Changing a nanobody's loops against a cation diffusion facilitator

The target is a cation diffusion facilitator family protein from Gammaproteobacteria, or possibly one domain of it: MLAFTAFLLARETKGLLIGEPAHAHVTDSLLRIAASDPDVRAANGVFTMQMGPNQVVAALSAEFEDSRTTPQIEACVGRIEAAAKQQHPELTALFIKPQTPETWRAQRAQIESGAKTE

The starting binder is a nanobody: QVQLVESGGGLVQPGRSLRLSCAASGYFFSYWEKAWYRQAPGKQRELVASINYGGRAKYADSVKGRFTISRDNGKNTVYLQMNSLKPEDTAVYYCNVFDDDYWGQGTQVTVSS

Backbone model:
């Protein structure tokens, strides 16, 4: 009983942590919210992690407009976080990483390669 | 996989108009800034116009007031309406969607009488 239950839970948790299709709606919405801000050049991608039944943590990679000051970027991040939380109450935390698309692609490839080595 | 297909170029007389299109396919392109660049023979590639997902557009001084960039997010397509064309606008026009890493094949625009 316990071993079978633990196996099923571990299998479901692993699938959720790898970004199952159930998070596609949140991922698309977060990218759209970020990309719509005038201070964002590109919303590169989002990683999500299910922490509980109604608790999602996300990391969003974005490139900001050139010539923005630190306070302007902080304000932009605040707008994105507020809009994201309003639309997705299950979103426990959103981390926004300033990142070029080139660096994002390199990081994404590394993560996908490492996941396949298991 | 990223694919960019430019179209709409051609040979036109000065003062005429052309509309360029760039259809993009692939992952999350709708949420990235898109841009038109151009390169005349023997010259460096230069930015012509760019537009983010939300519709904020930027223009090079040499085309401001004559060119209009727009995008249709539903079709993942960006357009460049080029009015009042001059011989100096003669170039290959390229579409770009990721910083500087993804480019189309280009479409030739020639303005000559």
């Amino acid at each position: 009983m316990l071993a079978f239950t633990a196996f099923l839970l571990a299998r479901e948790t692993k699938g959720l942590l790898i970004g199952e299709p159930a998070h596609a709606h949140v991922t698309d919405s977060l990218l759209r919210i970020a990309a719509s801000d005038p201070d964002v050049r590109a919303a590169n991608g989002v990683f999500t992690m299910q922490m509980g039944p109604n608790q999602v943590v996300a990391a969003l990679s974005a490139e900001f407009e050139d010539s923005r000051t630190t306070p302007q970027i902080e304000a932009c991040v605040g707008r994105i976080e507020a809009a994201a939380k309003q639309q997705h109450p299950e979103l426990t935390a959103l981390f926004i990483k300033p990142q070029t698309p080139e660096t994002w692609r390199a990081q994404r490839a590394q993560i996908e390669s490492g996941a396949k080595t298991e | 996989q990223v694919q960019l297909v430019e179209s709409g170029g051609g040979l036109v007389q000065p003062g005429r108009s052309l509309r360029l299109s760039c259809a993009a396919s692939g992952y999350f392109f709708s949420y990235w800034e898109k841009a038109w660049y151009r390169q005349a023979p023997g010259k460096q590639r230069e930015l012509v116009a760019s537009i983010n997902y939300g519709g904020r557009a930027k223009y090079a001084d040499s085309v401001k007031g004559r060119f209009t960039i727009s995008r249709d997010n539903g079709k993942n397509t960006v357009y460049l309406q080029m009015n009042s064309l001059k011989p100096e606008d003669t170039a290959v026009y390229y579409c770009n969607v990721f910083d500087d890493d993804y480019w189309g094949q280009g479409t030739q625009v020639t303005v000559s009488s």

The site includes a target helix bearing D28, L31, R32 and A35, a loop from D37 to V40, and a strand from R41 to N44. Nearby lie the target's E63 and E65, and another helix with P101 and R105. The nanobody starts with Y31, W32 and E33 of CDR1 along the strand, CDR2 around the first helix, the loop and E65, and CDR3 by P101 and R105.

Residues are numbered sequentially along each chain, without an antibody scheme. All structures and binding outcomes here are predicted, and none is measured. Every change is to the binder, and each variant is built on and compared with the current lead, initially the starting design.

E33G+D99V is expected to be a much weaker binder. It removes the salt bridge from E33 to target R41 and alters the residue resting against target P101. The variant cannot be placed reliably on the target, and the two effects cannot be separated.

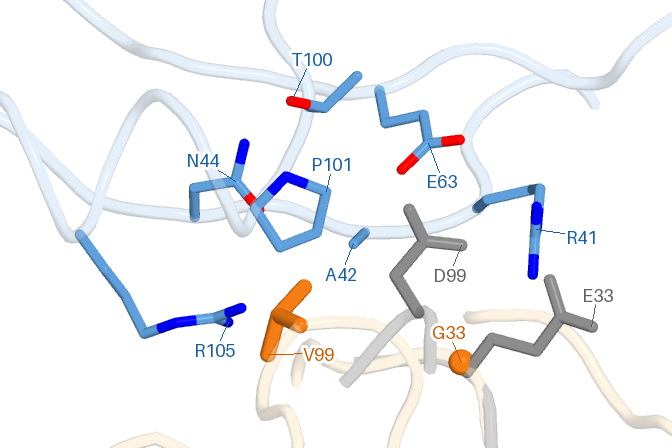
E33G+D99V is overlaid on the lead's pose near target R41 and P101, with old side chains gray, new ones orange and target residues blue. Dashes in these pictures mark polar contacts in a single prediction; a bond that most other predictions lack is treated as absent in the text.

D101E is predicted to be harmless, but brings no gain and is not kept. The longer glutamate loses the salt bridge to target R105 and finds no steady partner, which suggests that this bridge contributes little.

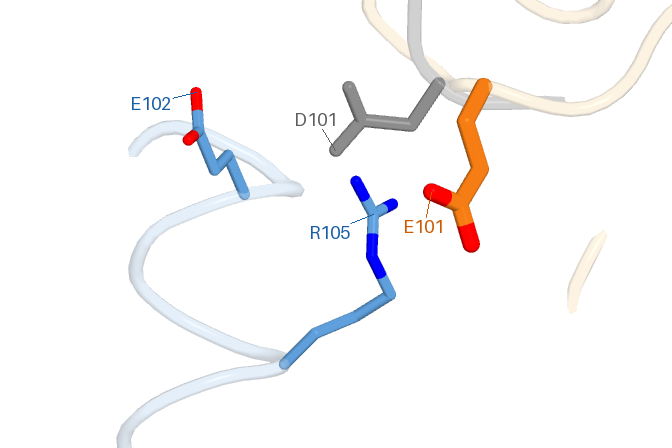
D101E is shown with target E102 and R105.

Y27F+Y31L+G54V+R56W underperforms badly in silico. Leucine cannot make the hydrogen bond from Y31 to target D28, and tryptophan cannot make the salt bridge from R56 to target E65. Valine may also crowd target A35 and S36, which G54 grazes. With no dependable pose, these remain possibilities.

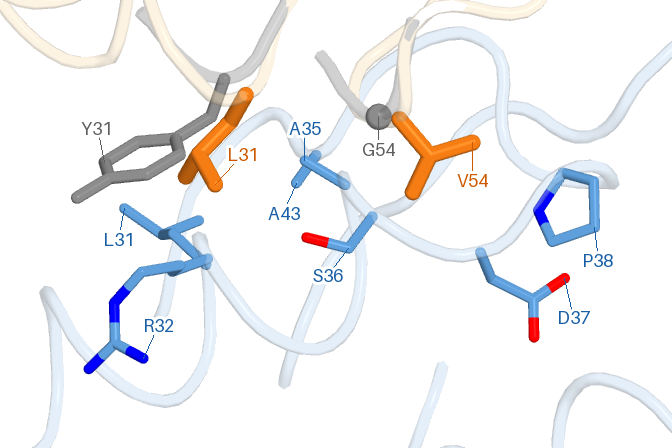
Y31L and G54V are overlaid on the lead's pose near target L31, R32, A35 and S36.

With F28N+Y31M+E33D+R56W, the modelled interface deteriorates sharply. F28 has no steady contact to lose, but the other changes remove the aromatic ring on the target helix, shorten the acid reaching target R41 and take away a charge paired with target E65. No clear pose emerges to tell them apart.

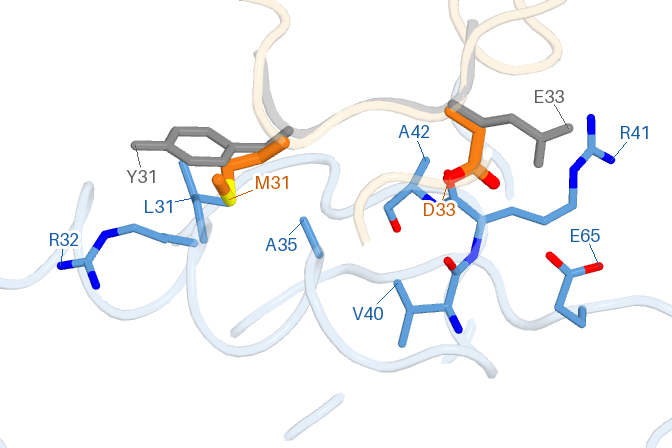
Y31M and E33D are overlaid on the lead's pose near target L31, A35 and R41.

E33S+F98Y is expected to be a weaker binder. Serine gives up the charge that pairs with target R41, while tyrosine adds a hydroxyl to the ring against target P101. The new contacts are uncertain, and either change could be responsible.

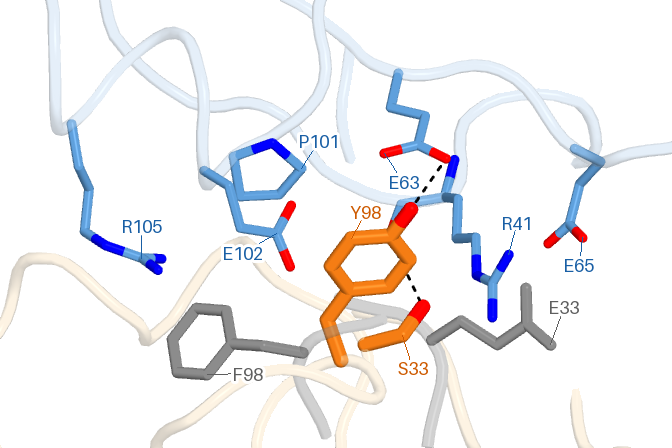
E33S+F98Y is shown with target R41, E63 and P101.

D100Y outperforms the starting design in silico and becomes the current lead. D100 in CDR3 has no steady partner, whereas the tyrosine lies against target R105. An aromatic ring suits the flat guanidinium group of arginine, and this contact seems to outweigh the accompanying loss of the salt bridge from binder D101.

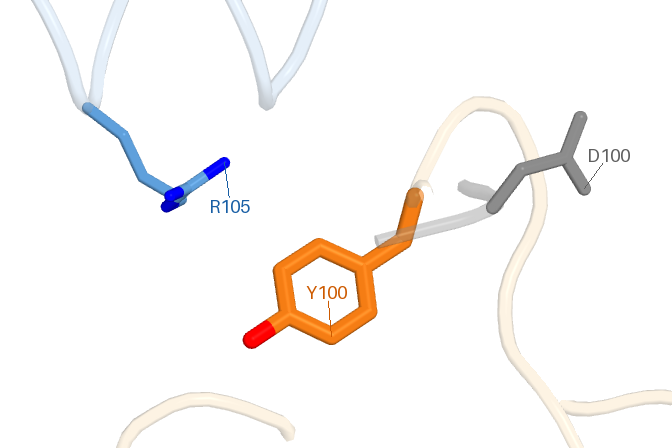
D100Y is shown with target R105.

K58L is predicted to be very harmful. K58 in CDR2 forms a salt bridge with target E65, although it also sits near the positive target R41. Leucine removes both attraction and repulsion and leaves no reliable pose, so the attraction probably matters more.

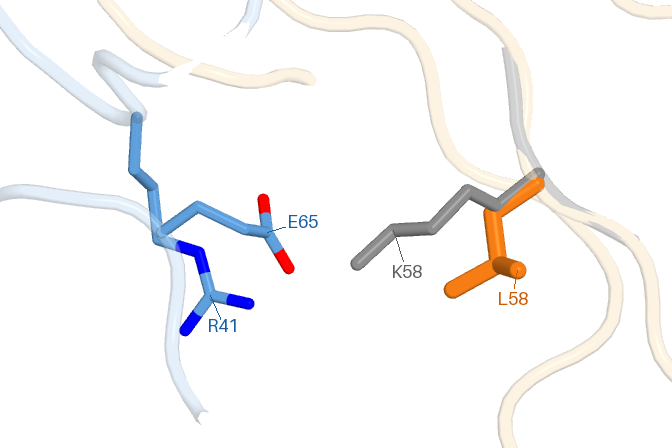
K58L is overlaid on the lead's pose beside target R41 and E65.

F98D underperforms the current lead by a wide margin in silico. In this lead the F98 ring rests on target R41. An aspartate might seem a natural partner for arginine, but the variant has no settled placement, perhaps because this version of CDR3 needs a nonpolar residue here.

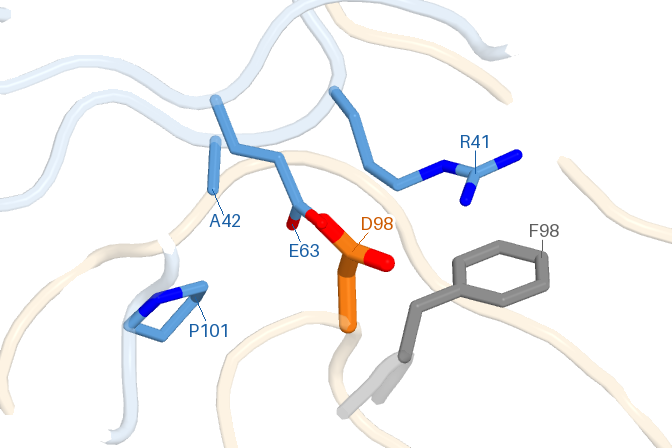
F98D is overlaid on the lead's pose near target R41 and E63.

E33S alone is expected to give a far weaker binder. Serine could in principle keep the backbone hydrogen bond to target R41, but not the salt bridge. The pose becomes uncertain, suggesting that this lead depends on the charge pair.

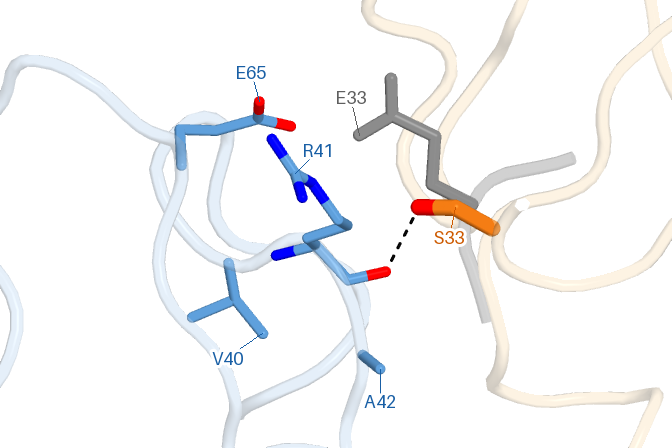
E33S is shown with target R41 and E65.

Y31V makes the modelled interface deteriorate severely. Y31 lies across target L31, R32 and A35 and hydrogen bonds to target D28. Valine gives no trustworthy pose, probably because it is too short to cover that surface and has no hydroxyl.

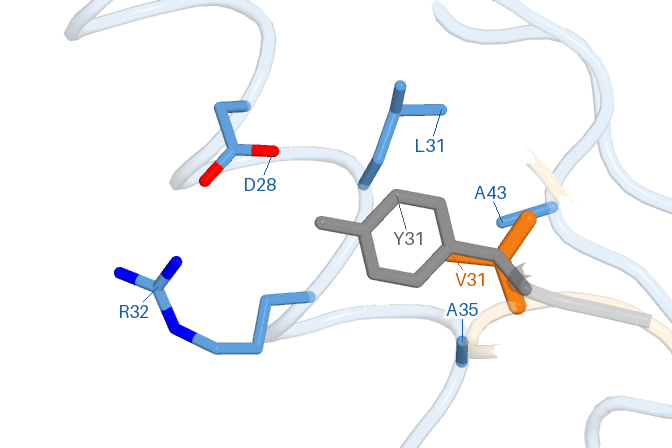
Y31V is overlaid on the lead's pose near target D28, L31, R32 and A35.

With F29G+W32H+E33S+R56T, the modelled interface improves, and all four changes enter the current lead. Position 29 has no steady contact before or after. H32 keeps the tryptophan's contacts with target A42 and P101. T56 still rests on target P38, but gives up the hydrogen bond to its backbone and the salt bridge to target E65. S33 keeps the backbone pairing with target R41 and trades the salt bridge for another hydrogen bond to that residue's backbone. A change predicted to be harmful alone is thus accommodated in company, though the contacts do not reveal which companion allows it.

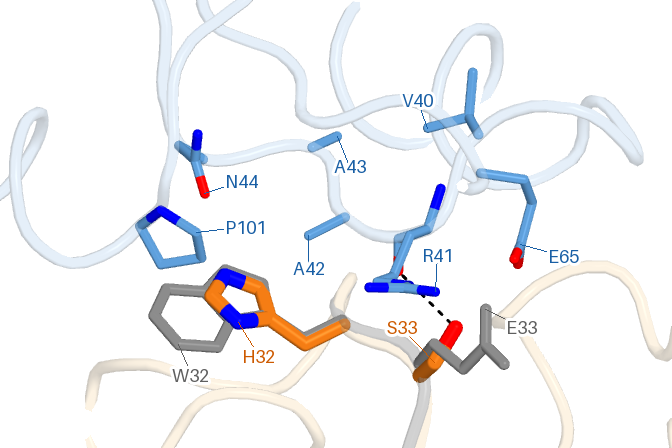
W32H and E33S are shown with target R41, A42 and P101.

The reversal H32W is predicted to be harmful. Tryptophan retains the contacts with target A42 and P101, reaches R105, and hydrogen bonds to N44 and the A43 backbone, while binder Y31 loses its packing against target A43. The larger ring may disturb its neighbour, and added contacts need not mean a better interface.

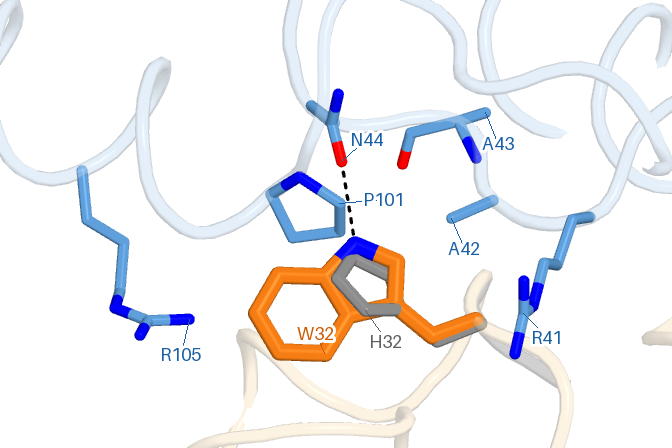
H32W is shown with target A42, A43, N44 and P101.

Y31P+Y53L+T56Y+Y100R is expected to be a much weaker binder. It strips the tyrosines from the target helix around R32 and A35, adds bulk by target P38 and puts a positive charge near target R105. Any of these could explain why no convincing pose is found.

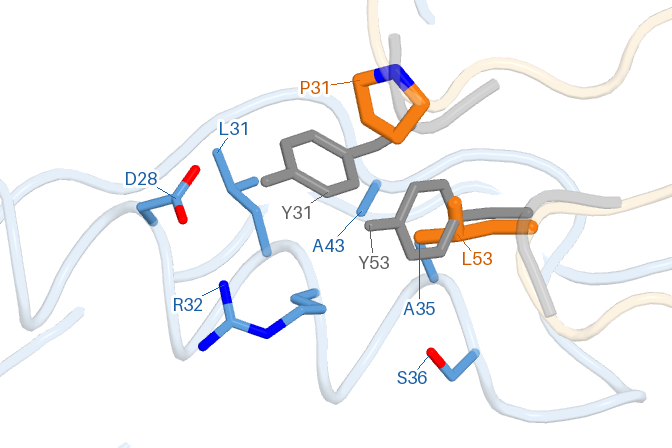
Y31P and Y53L are overlaid on the lead's pose near target D28, R32 and A35.

S33P+D99G underperforms heavily in silico. Glycine removes the salt bridge that D99 makes with target R41 in this lead. Proline has no amide hydrogen and restricts the chain, so it plausibly breaks the backbone pairing between position 33 and target R41, although the pose is too uncertain to show this.

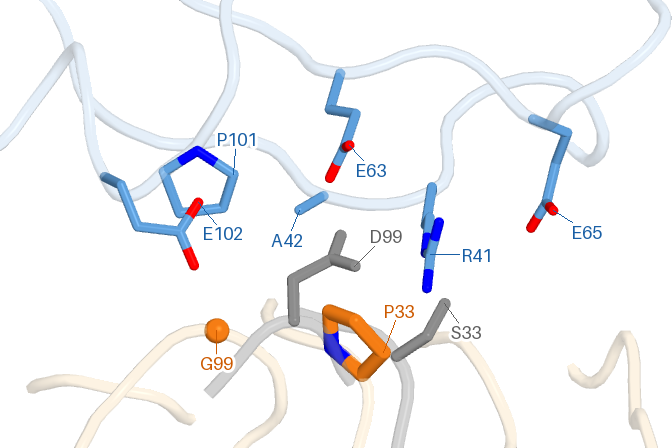
S33P+D99G is shown with target R41, E63 and P101.

F98V leaves the modelled interface about as good as before and is not carried forward. Valine only brushes target R41 where phenylalanine leans on it, so the ring appears dispensable in this lead.

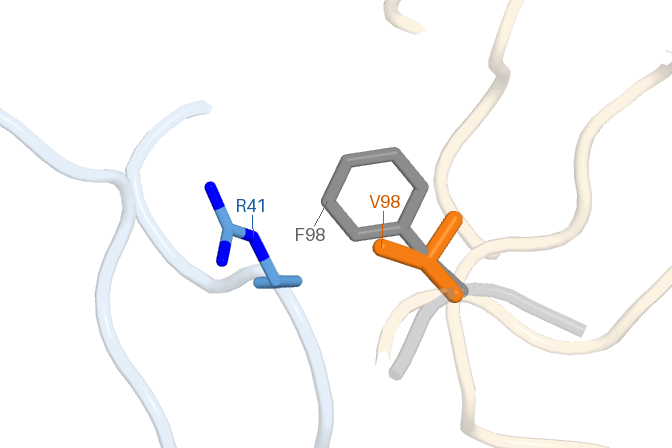
F98V is shown with target R41.

Y31A is predicted to be strongly harmful. A methyl group can neither span target L31, R32 and A35 nor reach D28, and the binder has no well-defined placement. As with valine, the result points to the tyrosine side chain as an anchor.

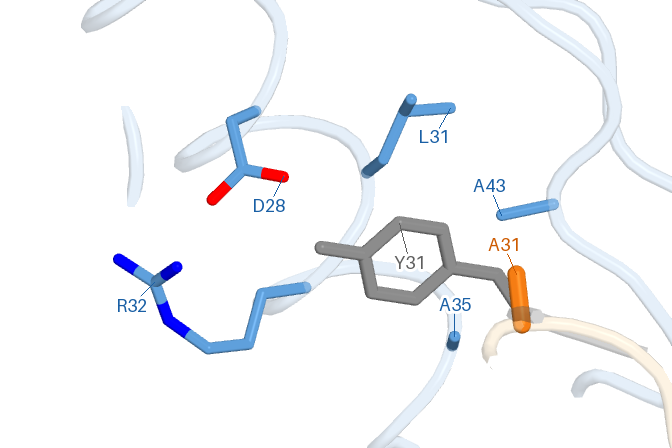
Y31A is overlaid on the lead's pose near target D28, L31 and A35.

D99G alone is expected to be a stronger binder and becomes the current lead. It sacrifices the salt bridge to target R41, but removes a negative charge near target E63, and the glycine backbone hydrogen bonds to target R105. Binder F98 also gains contacts with target A42, E63 and P101, perhaps because the loop can settle differently. This implicates proline in the result for S33P+D99G.

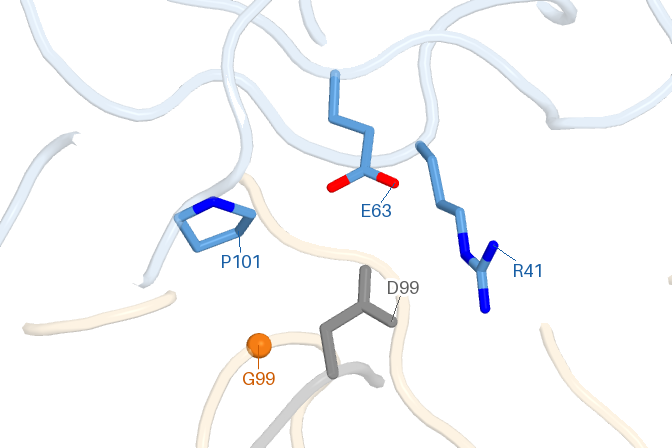
D99G is shown with target R41, E63 and P101.

S30R+F98D is predicted to be helpful, and both changes join the current lead. S30 has no steady contact, while R30 just reaches target D28. D98 stays against target R41, but loses the ring's other contacts and sits near the like-charged target E63. These contacts do not readily explain the gain, and neither change can take sole credit. The earlier removal of the adjacent acid, D99, may be why aspartate is now tolerated.

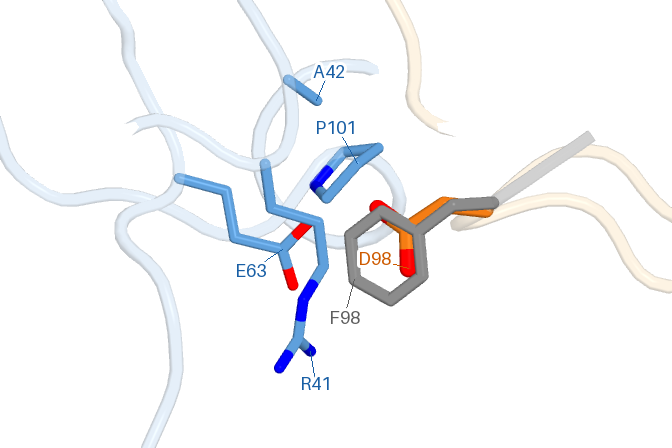
F98D is shown with target R41, A42, E63 and P101.

With S33W+K58Y, the modelled interface deteriorates greatly, and the current lead stands. W33 keeps the backbone pairing with target R41 and adds contacts with target P38 and V40, but Y58 loses the salt bridge to target E65. Binder N52 also loses its hydrogen bonds to the target backbone at A35, D37 and V40, possibly displaced by the bulky tryptophan.

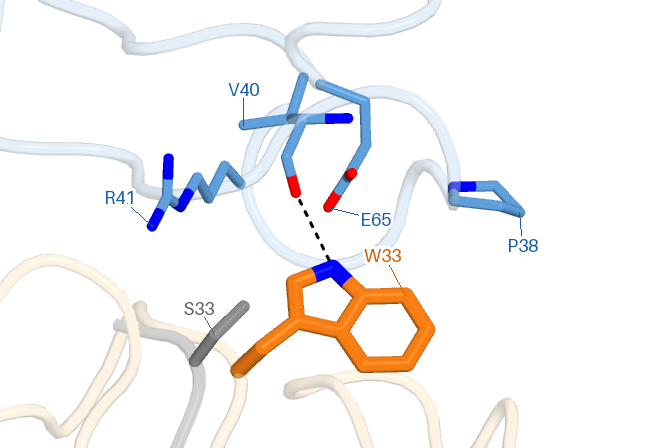
S33W is shown with target P38, V40, R41 and E65.

The best design carries F29G+S30R+W32H+E33S+R56T+F98D+D99G+D100Y and is expected to be a far stronger binder than the start, with a confidently predicted interface: QVQLVESGGGLVQPGRSLRLSCAASGYFGRYHSKAWYRQAPGKQRELVASINYGGTAKYADSVKGRFTISRDNGKNTVYLQMNSLKPEDTAVYYCNVDGYDYWGQGTQVTVSS

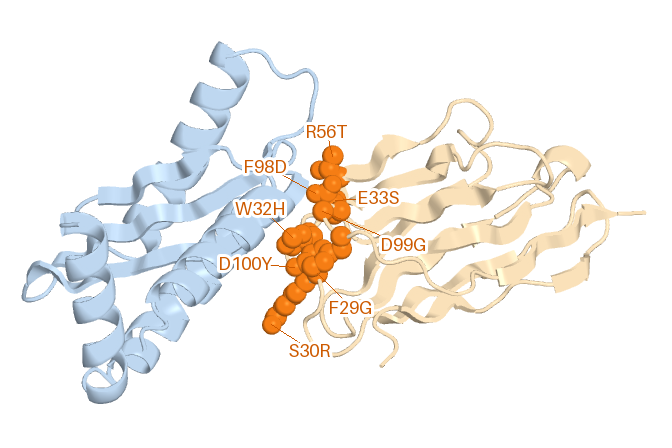
The final complex has the target in pale blue, the binder in pale orange and side chains that differ from the start as orange spheres.

The predictions favor a binder whose CDR1 backbone pairs with the target strand at R41 and A43, with a tyrosine at binder position 31 covering the helix and bonding to target D28. In the final setting they prefer histidine to tryptophan at 32. A small serine serves at 33, but only alongside its companion changes, and earlier leads do better with glutamate. In CDR2 they favor a lysine at 58 for target E65. The best design also keeps N52 bonded to the target backbone and Y53 on the helix, though neither is changed in isolation. In CDR3 they favor glycine at 99 and tyrosine at 100, both engaging target R105, while what suits 98 depends on the surrounding sequence.

The predictions argue against replacing Y31, removing the charge at 58 or putting proline at 33, and less certainly against bulk at 33 that could disturb N52. Salt bridges are best judged one at a time, since those from binder positions 33, 56, 99 and 101 are all absent from the best design, while the one from K58 remains.